# Designing a minibinder for a rhodanese domain-containing protein

The target is a rhodanese domain-containing protein from Acuticoccus sediminis.

Target sequence: MTRQVFRHIDVADALTLLDSPGIRVFDIRDKGSYDKRHVDGARHLTILDFETVIKTTARDTVVLVYCYHGFASQEYAAAFCDFGFQTVYSLDGGFEAWAQAVDQPPVRGDAGWLARGQRGAAPRHAAAG

Starting binder: QSDEEERRAAERMEAKLAALSPERRAEVLNKLKKLVDKNVKDPRMRSLYKRLINQIIKGNFDGDSMDFLREPELAKVRKRLKRELGE

Backbone model:
């Protein structure tokens, strides 16, 4: 049986994914950044906590991992897969992309990013001024 | 206060790594992978640590890219990096 490979997910699809029952969302940024602001329902994950999470979380749990920009989260997502997790996502663009999408409502010239799986931040009307 | 000093030390080490040529950065950080193999028993954790080191080699720096080196099982790895960077 082939080892699972983590999946990339953009912010638009991640917003839908968060409605999944029992999903576990992990923020691997520093504690200060997590405390200041994080994706709703995200738990802070340090490498010290990682083994405990692995031992106490069912392998069929849907996992979403994010960092600042989507680089380190890919390595953690791969590690979840190495430990036998079946459905693991890494958020493309990380918290930065998430915050941009949430703070820039789609109505303002963001044609298409609400519709389907568009990657990255939606265009911001304020940035055009 | 102790957390602030650790953060500033990590920032200094990140800056020193970023200032190295890509070739020298890879040379330094690949030495750390050997120490990971020596000091970390679980091969899945070894793989994770080495992948994180590879992100640093590629120049993928976040404000916390080096935080994993504070893990107790990586103390010798962290000490070696400090020596390599003149810390």
């Amino acid at each position: 049986m082939t080892r699972q490979v983590f999946r990339h997910i953009d912010v638009a699809d991640a917003l839908t994914l968060l409605d999944s029952p029992g999903i576990r969302v992990f923020d691997i940024r520093d504690k200060g950044s997590y405390d200041k602001r994080h994706v709703d329902g995200a738990r802070h994950l340090t490498i010290l906590d990682f083994e405990t999470v692995i031992k106490t979380t069912a392998r069929d749990t849907v996992v979403l991992v994010y960092c600042y920009h989507g680089f380190a989260s890919q390595e953690y997502a791969a590690a979840f897969c190495d430990f036998g997790f079946q459905t693991v996502y890494s958020l493309d663009g990380g918290f930065e992309a998430w915050a941009q999408a949430v703070d820039q409502p789609p109505v303002r010239g963001d044609a298409g990013w609400l519709a389907r799986g568009q990657r990255g931040a939606a265009p911001r009307h304020a940035a055009a001024g | 206060q102790s957390d602030e000093e650790e953060r500033r030390a990590a920032e200094r080490m990140e800056a020193k790594l970023a200032a190295l040529s890509p070739e020298r950065r890879a040379e330094v950080l690949n030495k750390l992978k050997k120490l990971v193999d020596k000091n970390v028993k679980d091969p899945r954790m070894r793989s994770l640590y080495k992948r994180l080191i590879n992100q640093i080699i590629k120049g993928n720096f976040d404000g916390d890219s080096m935080d994993f080196l504070r893990e107790p099982e990586l103390a010798k790895v962290r000490k070696r990096l400090k020596r390599e960077l003149g810390e």

All structures and binding effects described here come from computation, not from measurement.

## Trial 1: R51E

Arg51, in the binder's third helix, lies against target Glu75 and forms salt bridges with it and with Asp82. With glutamate in its place, predicted affinity falls, and the starting design remains the current lead. The variant cannot be placed reliably on the target. The likely cause is the loss of the salt bridges, with a negative charge now facing the acidic patch.

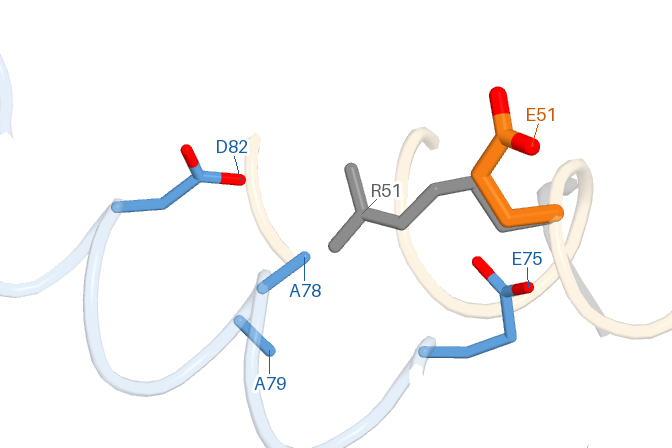
R51E is shown with target Glu75, Ala78, Ala79 and Asp82, with the old side chain in gray, the new one in orange and target residues in blue. In every panel, a dashed line is a polar contact in that particular model; the description keeps to bonds found in a majority of the models.

## Trial 2: R51L

Leucine replaces the same binder arginine, the partner of target Glu75 and Asp82. Predicted affinity falls sharply, and the binding geometry is again uncertain. Leucine brings no repelling charge, which suggests that what matters is losing arginine's reach and positive charge.

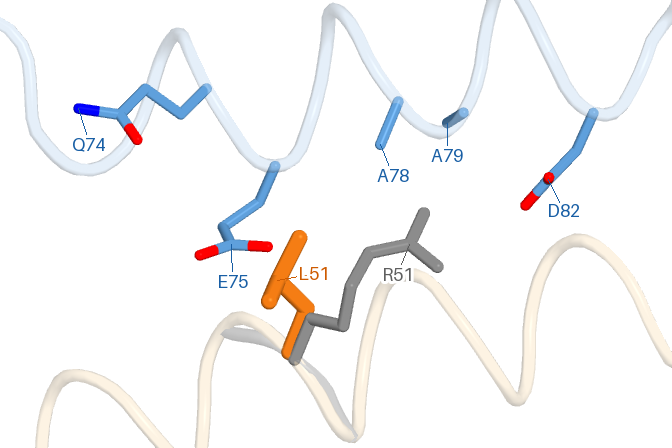
R51L, overlaid on the earlier pose, is shown with target Gln74, Glu75, Ala78, Ala79 and Asp82.

## Trial 3: D67E

Asp67, in the binder's fourth helix, only grazes target Asp30. Lengthening it to glutamate leaves predicted affinity essentially unchanged, so the current lead stays. Glu67 makes no lasting contact with the target, as might be expected of a conservative replacement at the edge of the interface.

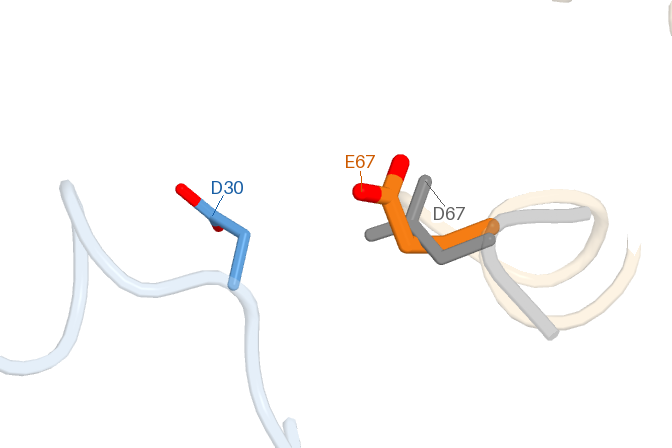
D67E is shown with target Asp30.

## Trial 4: D42T

Binder Asp42 sits in a loop, close to the like charge of target Glu51. Predicted affinity falls when it becomes threonine, and no dependable pose emerges. The contacts do not explain this, since removing a repulsion should help. Perhaps the aspartate stabilizes the start of the third helix.

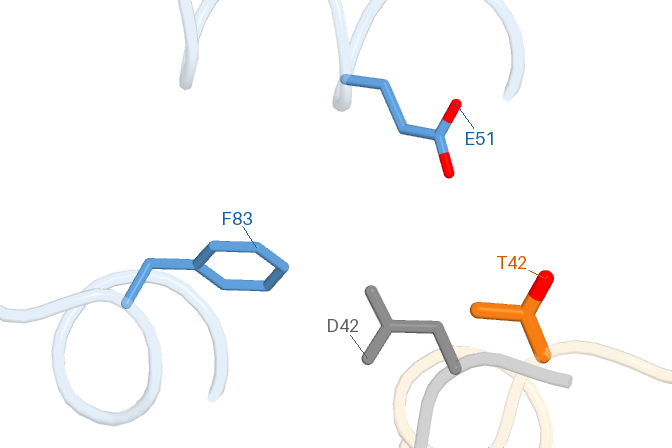
D42T is shown with target Glu51 and Phe83.

## Trial 5: R51W

This replacement puts tryptophan where binder Arg51 pairs with target Glu75 and Asp82. The result is a large fall in predicted affinity, with no well-defined complex. A broad aromatic ring apparently cannot make up for the salt bridges any more than leucine can.

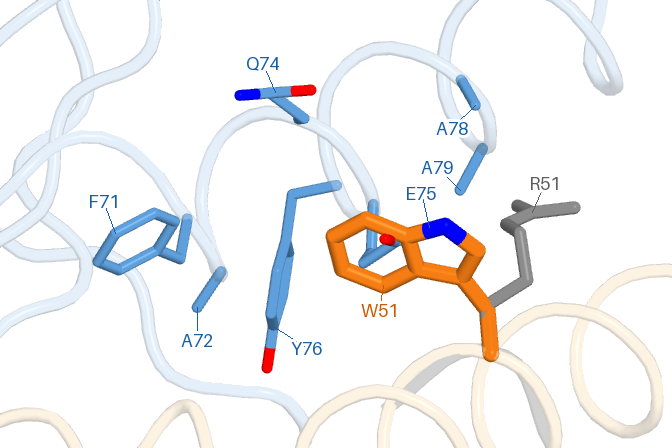
R51W, overlaid on the earlier pose, is shown with target Phe71, Ala72, Gln74, Glu75, Tyr76, Ala78 and Ala79.

## Trial 6: R44Y

Arg44, early in the binder's third helix, rests against target Asp82 and Phe83. Tyrosine here lowers predicted affinity. Its contacts are unclear because the pose is unreliable, but a flexible, positive side chain may suit the neighboring aspartate better than a rigid ring does.

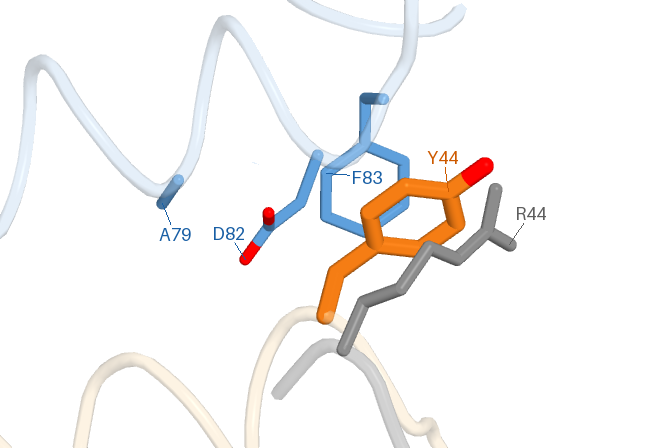
R44Y, overlaid on the earlier pose, is shown with target Ala79, Asp82 and Phe83.

## Trial 7: R44M + D62Y

Binder Arg44 touches target Asp82 and Phe83, while binder Asp62, in a loop, leans on target Tyr68 and hydrogen bonds to His69. Predicted affinity falls with the pair of replacements, and the current lead is still the starting design. The binder's position becomes uncertain. Either the lost charge at 44 or the lost aspartate hydrogen bond at 62 could be responsible.

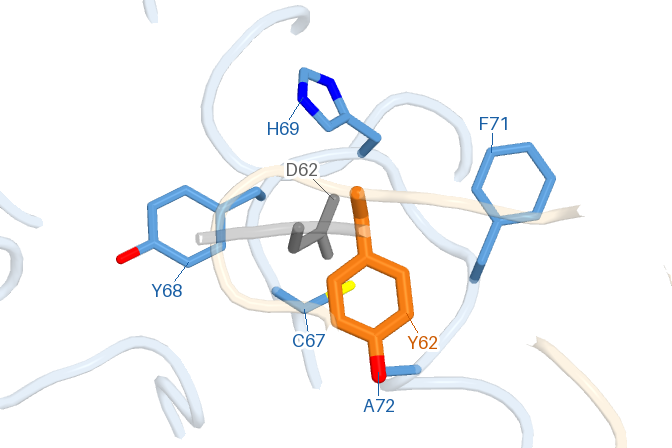
D62Y is shown with target Cys67, Tyr68, His69, Phe71 and Ala72.

## Trial 8: L48F + R70E

Leu48, in the binder's third helix, sits among target Ile47, Glu75, Tyr76 and Ala79. Binder Arg70 is a loop residue with no consistent target contact. Predicted affinity rises, and this variant becomes the current lead.

Phe48 keeps leucine's partners and also reaches target Phe50, while Glu70 stays clear of the target. Binder Met45 gains contact with target Glu51, and binder Leu52 loses contact with Tyr76. Better filling of a largely hydrophobic pocket is a plausible explanation, although the two replacements are not tested separately.

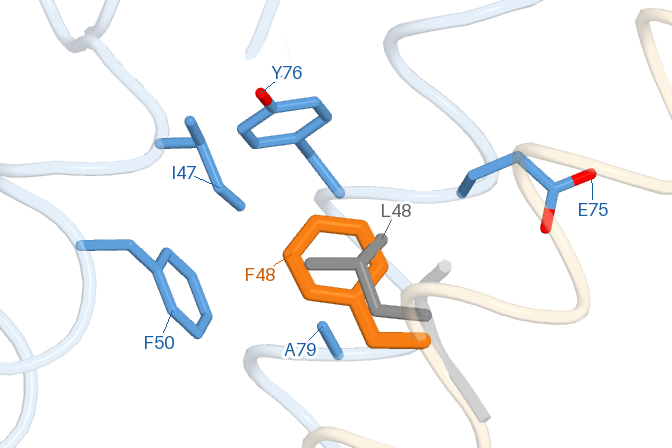
L48F is shown with target Ile47, Phe50, Glu75, Tyr76 and Ala79.

## Trial 9: D64N

Asp64, in a binder loop, hydrogen bonds to the backbone of target Asp30. Changing it to asparagine raises predicted affinity, and D64N joins the current lead. Asn64 bonds to the backbone of target Ile28 instead and lies against Arg29. The amide probably fits because it keeps aspartate's size, can donate a hydrogen bond and brings no negative charge near target Asp30.

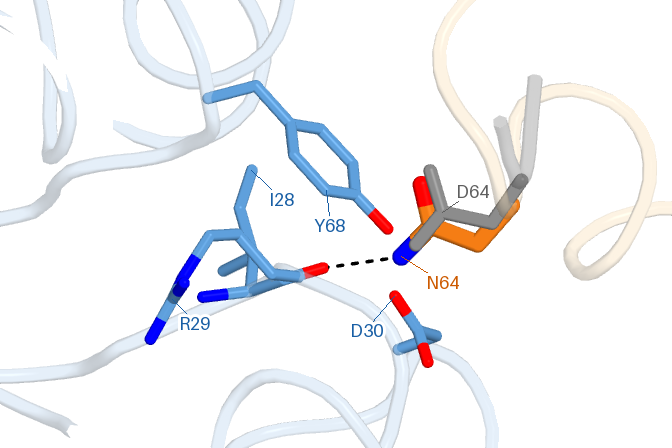
D64N is shown with target Ile28, Arg29, Asp30 and Tyr68.

## Trial 10: R44Y

Tyrosine is now tried in the current lead, where binder Arg44 still meets target Asp82 and Phe83. Predicted affinity falls steeply. Tyr44 touches the same residues, and binder Asp62 even gains contacts with target Cys67, Ala72 and the Phe71 backbone. The contacts therefore do not account for the loss, though it is consistent with a preference for positive charge near target Asp82.

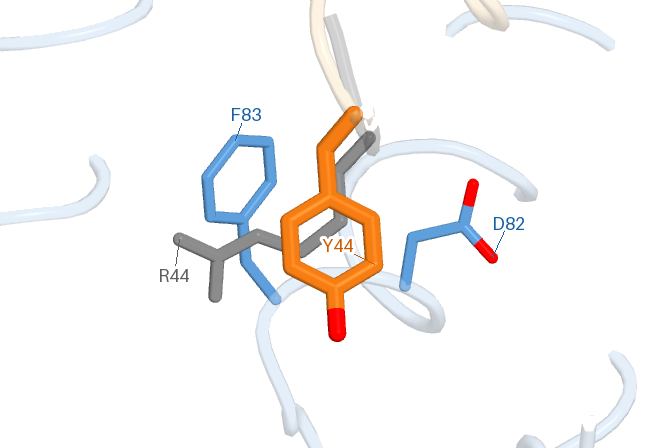
R44Y is shown with target Asp82 and Phe83.

## Trial 11: S47P + P72A

Ser47, in the binder's third helix, brushes target Asp82, and binder Pro72, in a loop, brushes target Leu48. Together the replacements cause a large fall in predicted affinity. Neither new residue holds a target contact. Binder Arg44 loses touch with target Asp82, and binder Arg51 loses its hydrogen bond to the Glu75 backbone. Proline may distort the helix carrying both arginines, and alanine may also loosen the loop.

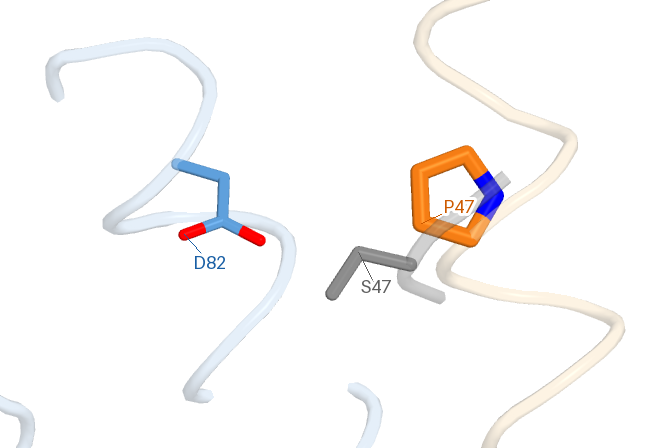
S47P is shown with target Asp82.

## Trial 12: D42M + N64E

In the current lead, binder Asp42 makes only glancing contact with target Phe83. Binder Asn64 bonds to the target's Ile28 backbone and touches Arg29. Predicted affinity falls far below that of the current lead.

Met42 settles against target Phe83, and binder Arg44 gains a bond to the Asp82 backbone. Glu64 still touches target Arg29 but bonds to the Asp30 backbone, bringing like charges together again. That probably undoes the benefit of D64N, though losing binder Asp42, unfavorable in trial 4, may also contribute.

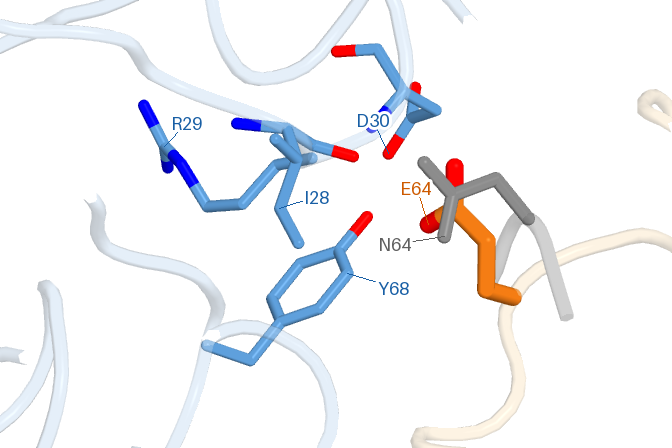
N64E is shown with target Ile28, Arg29, Asp30 and Tyr68.

## Trial 13: F68H

Phe68, in the binder's fourth helix, rests on target Ile47. Histidine brings a rise in predicted affinity and is carried into the current lead. His68 lies against target Tyr76 and hydrogen bonds to it. Binder Leu52 regains contact with that tyrosine, binder Phe61 meets target Ala72, and binder Asp62 bonds to His69. A smaller, polar ring seems to suit the tyrosine's hydroxyl and may let neighboring residues settle closer.

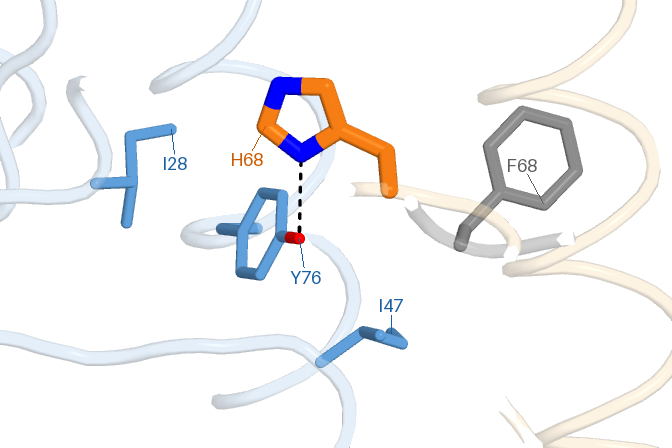
F68H is shown with target Ile28, Ile47 and Tyr76.

## Trial 14: R51I + E71I

Binder Arg51 forms salt bridges with target Glu75 and Asp82 and bonds to the Glu75 backbone. Binder Glu71, in a loop, touches target Ile47 and Leu48 near the like charge of Glu51. With isoleucine at both positions, predicted affinity falls heavily.

Ile71 keeps the hydrophobic contacts without the repulsion. Ile51 still touches target Glu75 but makes none of the polar bonds, and binder Phe48 loses contact with that glutamate. Given the earlier single replacements, losing the arginine is the likelier cause.

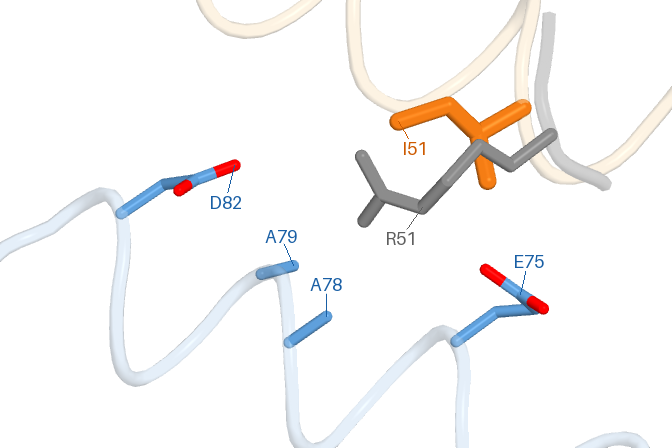
R51I is shown with target Glu75, Ala78, Ala79 and Asp82.

## Trial 15: N64T + E71Y

Binder Asn64 now only skims target Asp30 and Tyr68, while binder Glu71 lies on target Ile47 and Leu48 near Glu51. The combination produces a steep fall in predicted affinity.

Thr64 touches target Ile28, Arg29 and Tyr68. Tyr71 keeps glutamate's hydrophobic partners and hydrogen bonds to target Glu51. However, the contacts that binder Leu52, Phe61 and Asp62 gained with F68H disappear. The local gains may come at the cost of the wider fit, though neither replacement can be singled out.

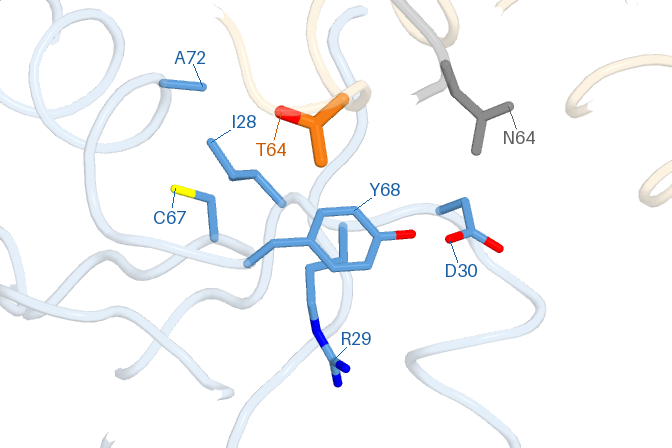
N64T is shown with target Ile28, Arg29, Asp30, Cys67, Tyr68 and Ala72, with the old binder overlaid on the new pose.

## Trial 16: E71H

Histidine replaces binder Glu71, which touches target Ile47 and Leu48 and sits near the acidic Glu51. Predicted affinity rises, making this the current lead. His71 preserves the hydrophobic contacts, and the binder's Phe61, Asp62 and Asn64 gain contact with target Phe71, His69 and Tyr68, respectively. Relief of charge repulsion probably helps. Isoleucine and tyrosine also remove the charge, but their companion replacements may have masked any benefit.

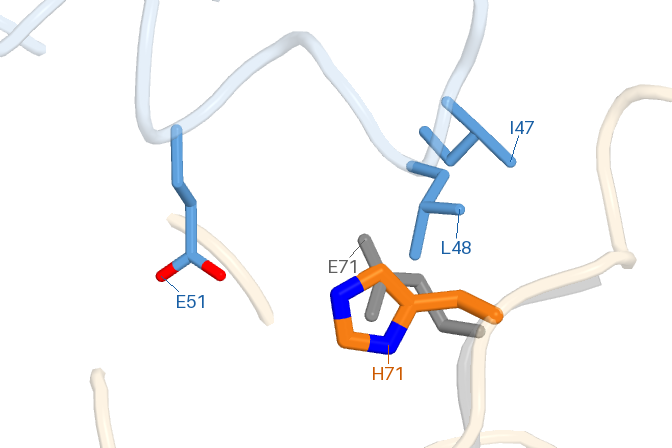
E71H is shown with target Ile47, Leu48 and Glu51.

## Trial 17: R44W + L52N

Both positions lie in the binder's third helix, with Arg44 against target Phe83 and Leu52 against target Glu75 and Tyr76. Predicted affinity falls by a wide margin.

Trp44 spreads across target Phe50, Ala79 and Phe83 and hydrogen bonds to Asp82. Meanwhile binder Met45 loses its contacts with target Phe50, Glu51 and Phe83, and Asn52 no longer reaches Tyr76. Tryptophan may crowd out the methionine while asparagine gives up hydrophobic packing. New contacts from binder Asn60 and Asp62 apparently do not compensate.

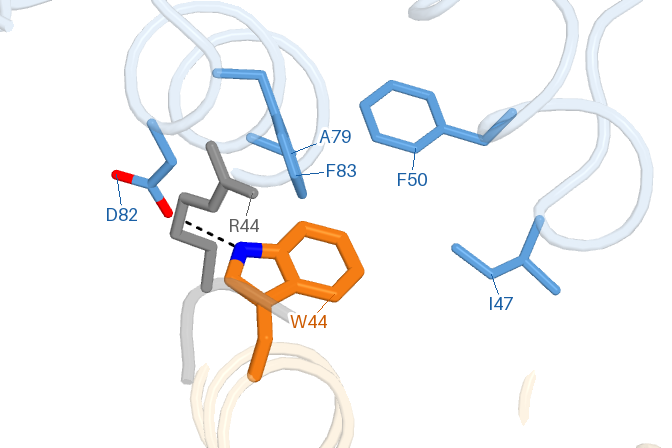
R44W is shown with target Ile47, Phe50, Ala79, Asp82 and Phe83.

## Trial 18: F48V + E73R

Binder Phe48 fills the pocket formed by target Ile47, Phe50, Glu75, Tyr76 and Ala79. Binder Glu73, in a loop, lies near the like charge of target Glu51. A large fall in predicted affinity follows, and the current lead stands.

Arg73 forms a salt bridge with target Glu51, and binder Tyr49 and His71 gain hydrogen bonds to it. Val48, however, reaches only target Ala79, and binder Arg51 loses its packing and backbone bond with target Glu75. The underfilled pocket probably outweighs the new polar contacts, so the value of E73R alone remains unknown.

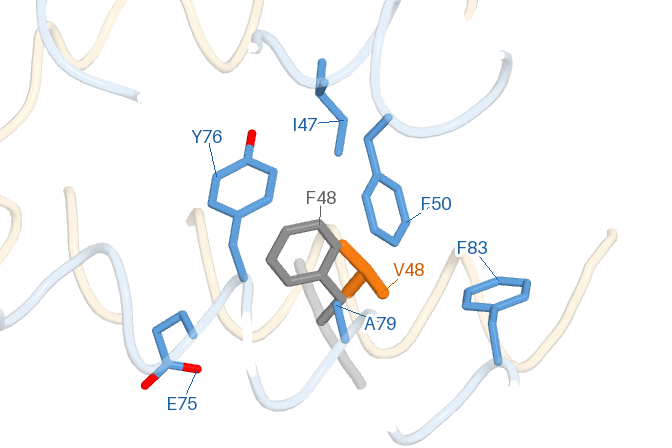
F48V is shown with target Ile47, Phe50, Glu75, Tyr76, Ala79 and Phe83.

## The final design

The best design comes from trial 16 and carries L48F + D64N + F68H + R70E + E71H. Its predicted affinity is far above that of the starting binder, and its interface is modelled with confidence.

Final sequence: QSDEEERRAAERMEAKLAALSPERRAEVLNKLKKLVDKNVKDPRMRSFYKRLINQIIKGNFDGNSMDHLEHPELAKVRKRLKRELGE

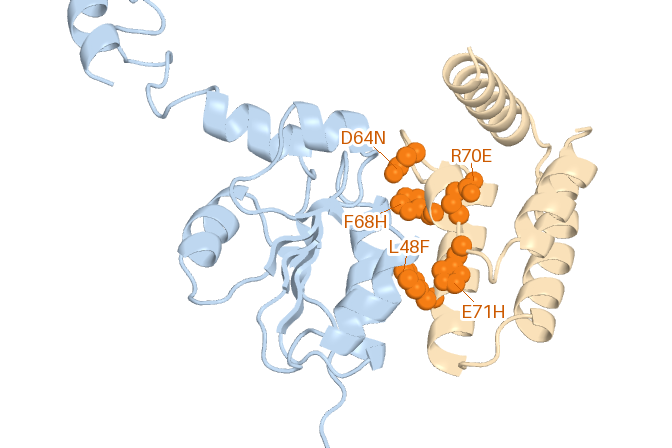
The final complex is shown with the target in pale blue, the binder in pale orange and the side chains that differ from the start as orange spheres.

## What this target wants from a binder

The predictions favor an interface built on the binder's third helix. Position 51 calls for arginine to pair with target Glu75 and Asp82. Position 48 appears to want a large hydrophobic side chain, such as phenylalanine, in the pocket lined by target Ile47, Phe50, Tyr76 and Ala79. Around them, binder Arg44 and Met45 cover target Phe83, Tyr49 meets Ile47, Leu52 meets Tyr76, and Gln55 bonds to Glu75.

Beyond that helix, modest polar side chains are favored: asparagine at 64 for the target backbone at Ile28, histidine at 68 for target Tyr76, and histidine at 71 against target Ile47 and Leu48. Binder Phe61 and Asp62 support these by engaging the target's Phe71 and His69, respectively.

The predictions argue against replacing binder Arg51, Arg44 or Asp42, and against acidic residues at 64 and 71. Proline within the third helix and smaller side chains at 48 or 52 also look risky, though each appears only in a paired trial. Added contacts are a poor guide by themselves, since several variants gain them while predicted affinity falls.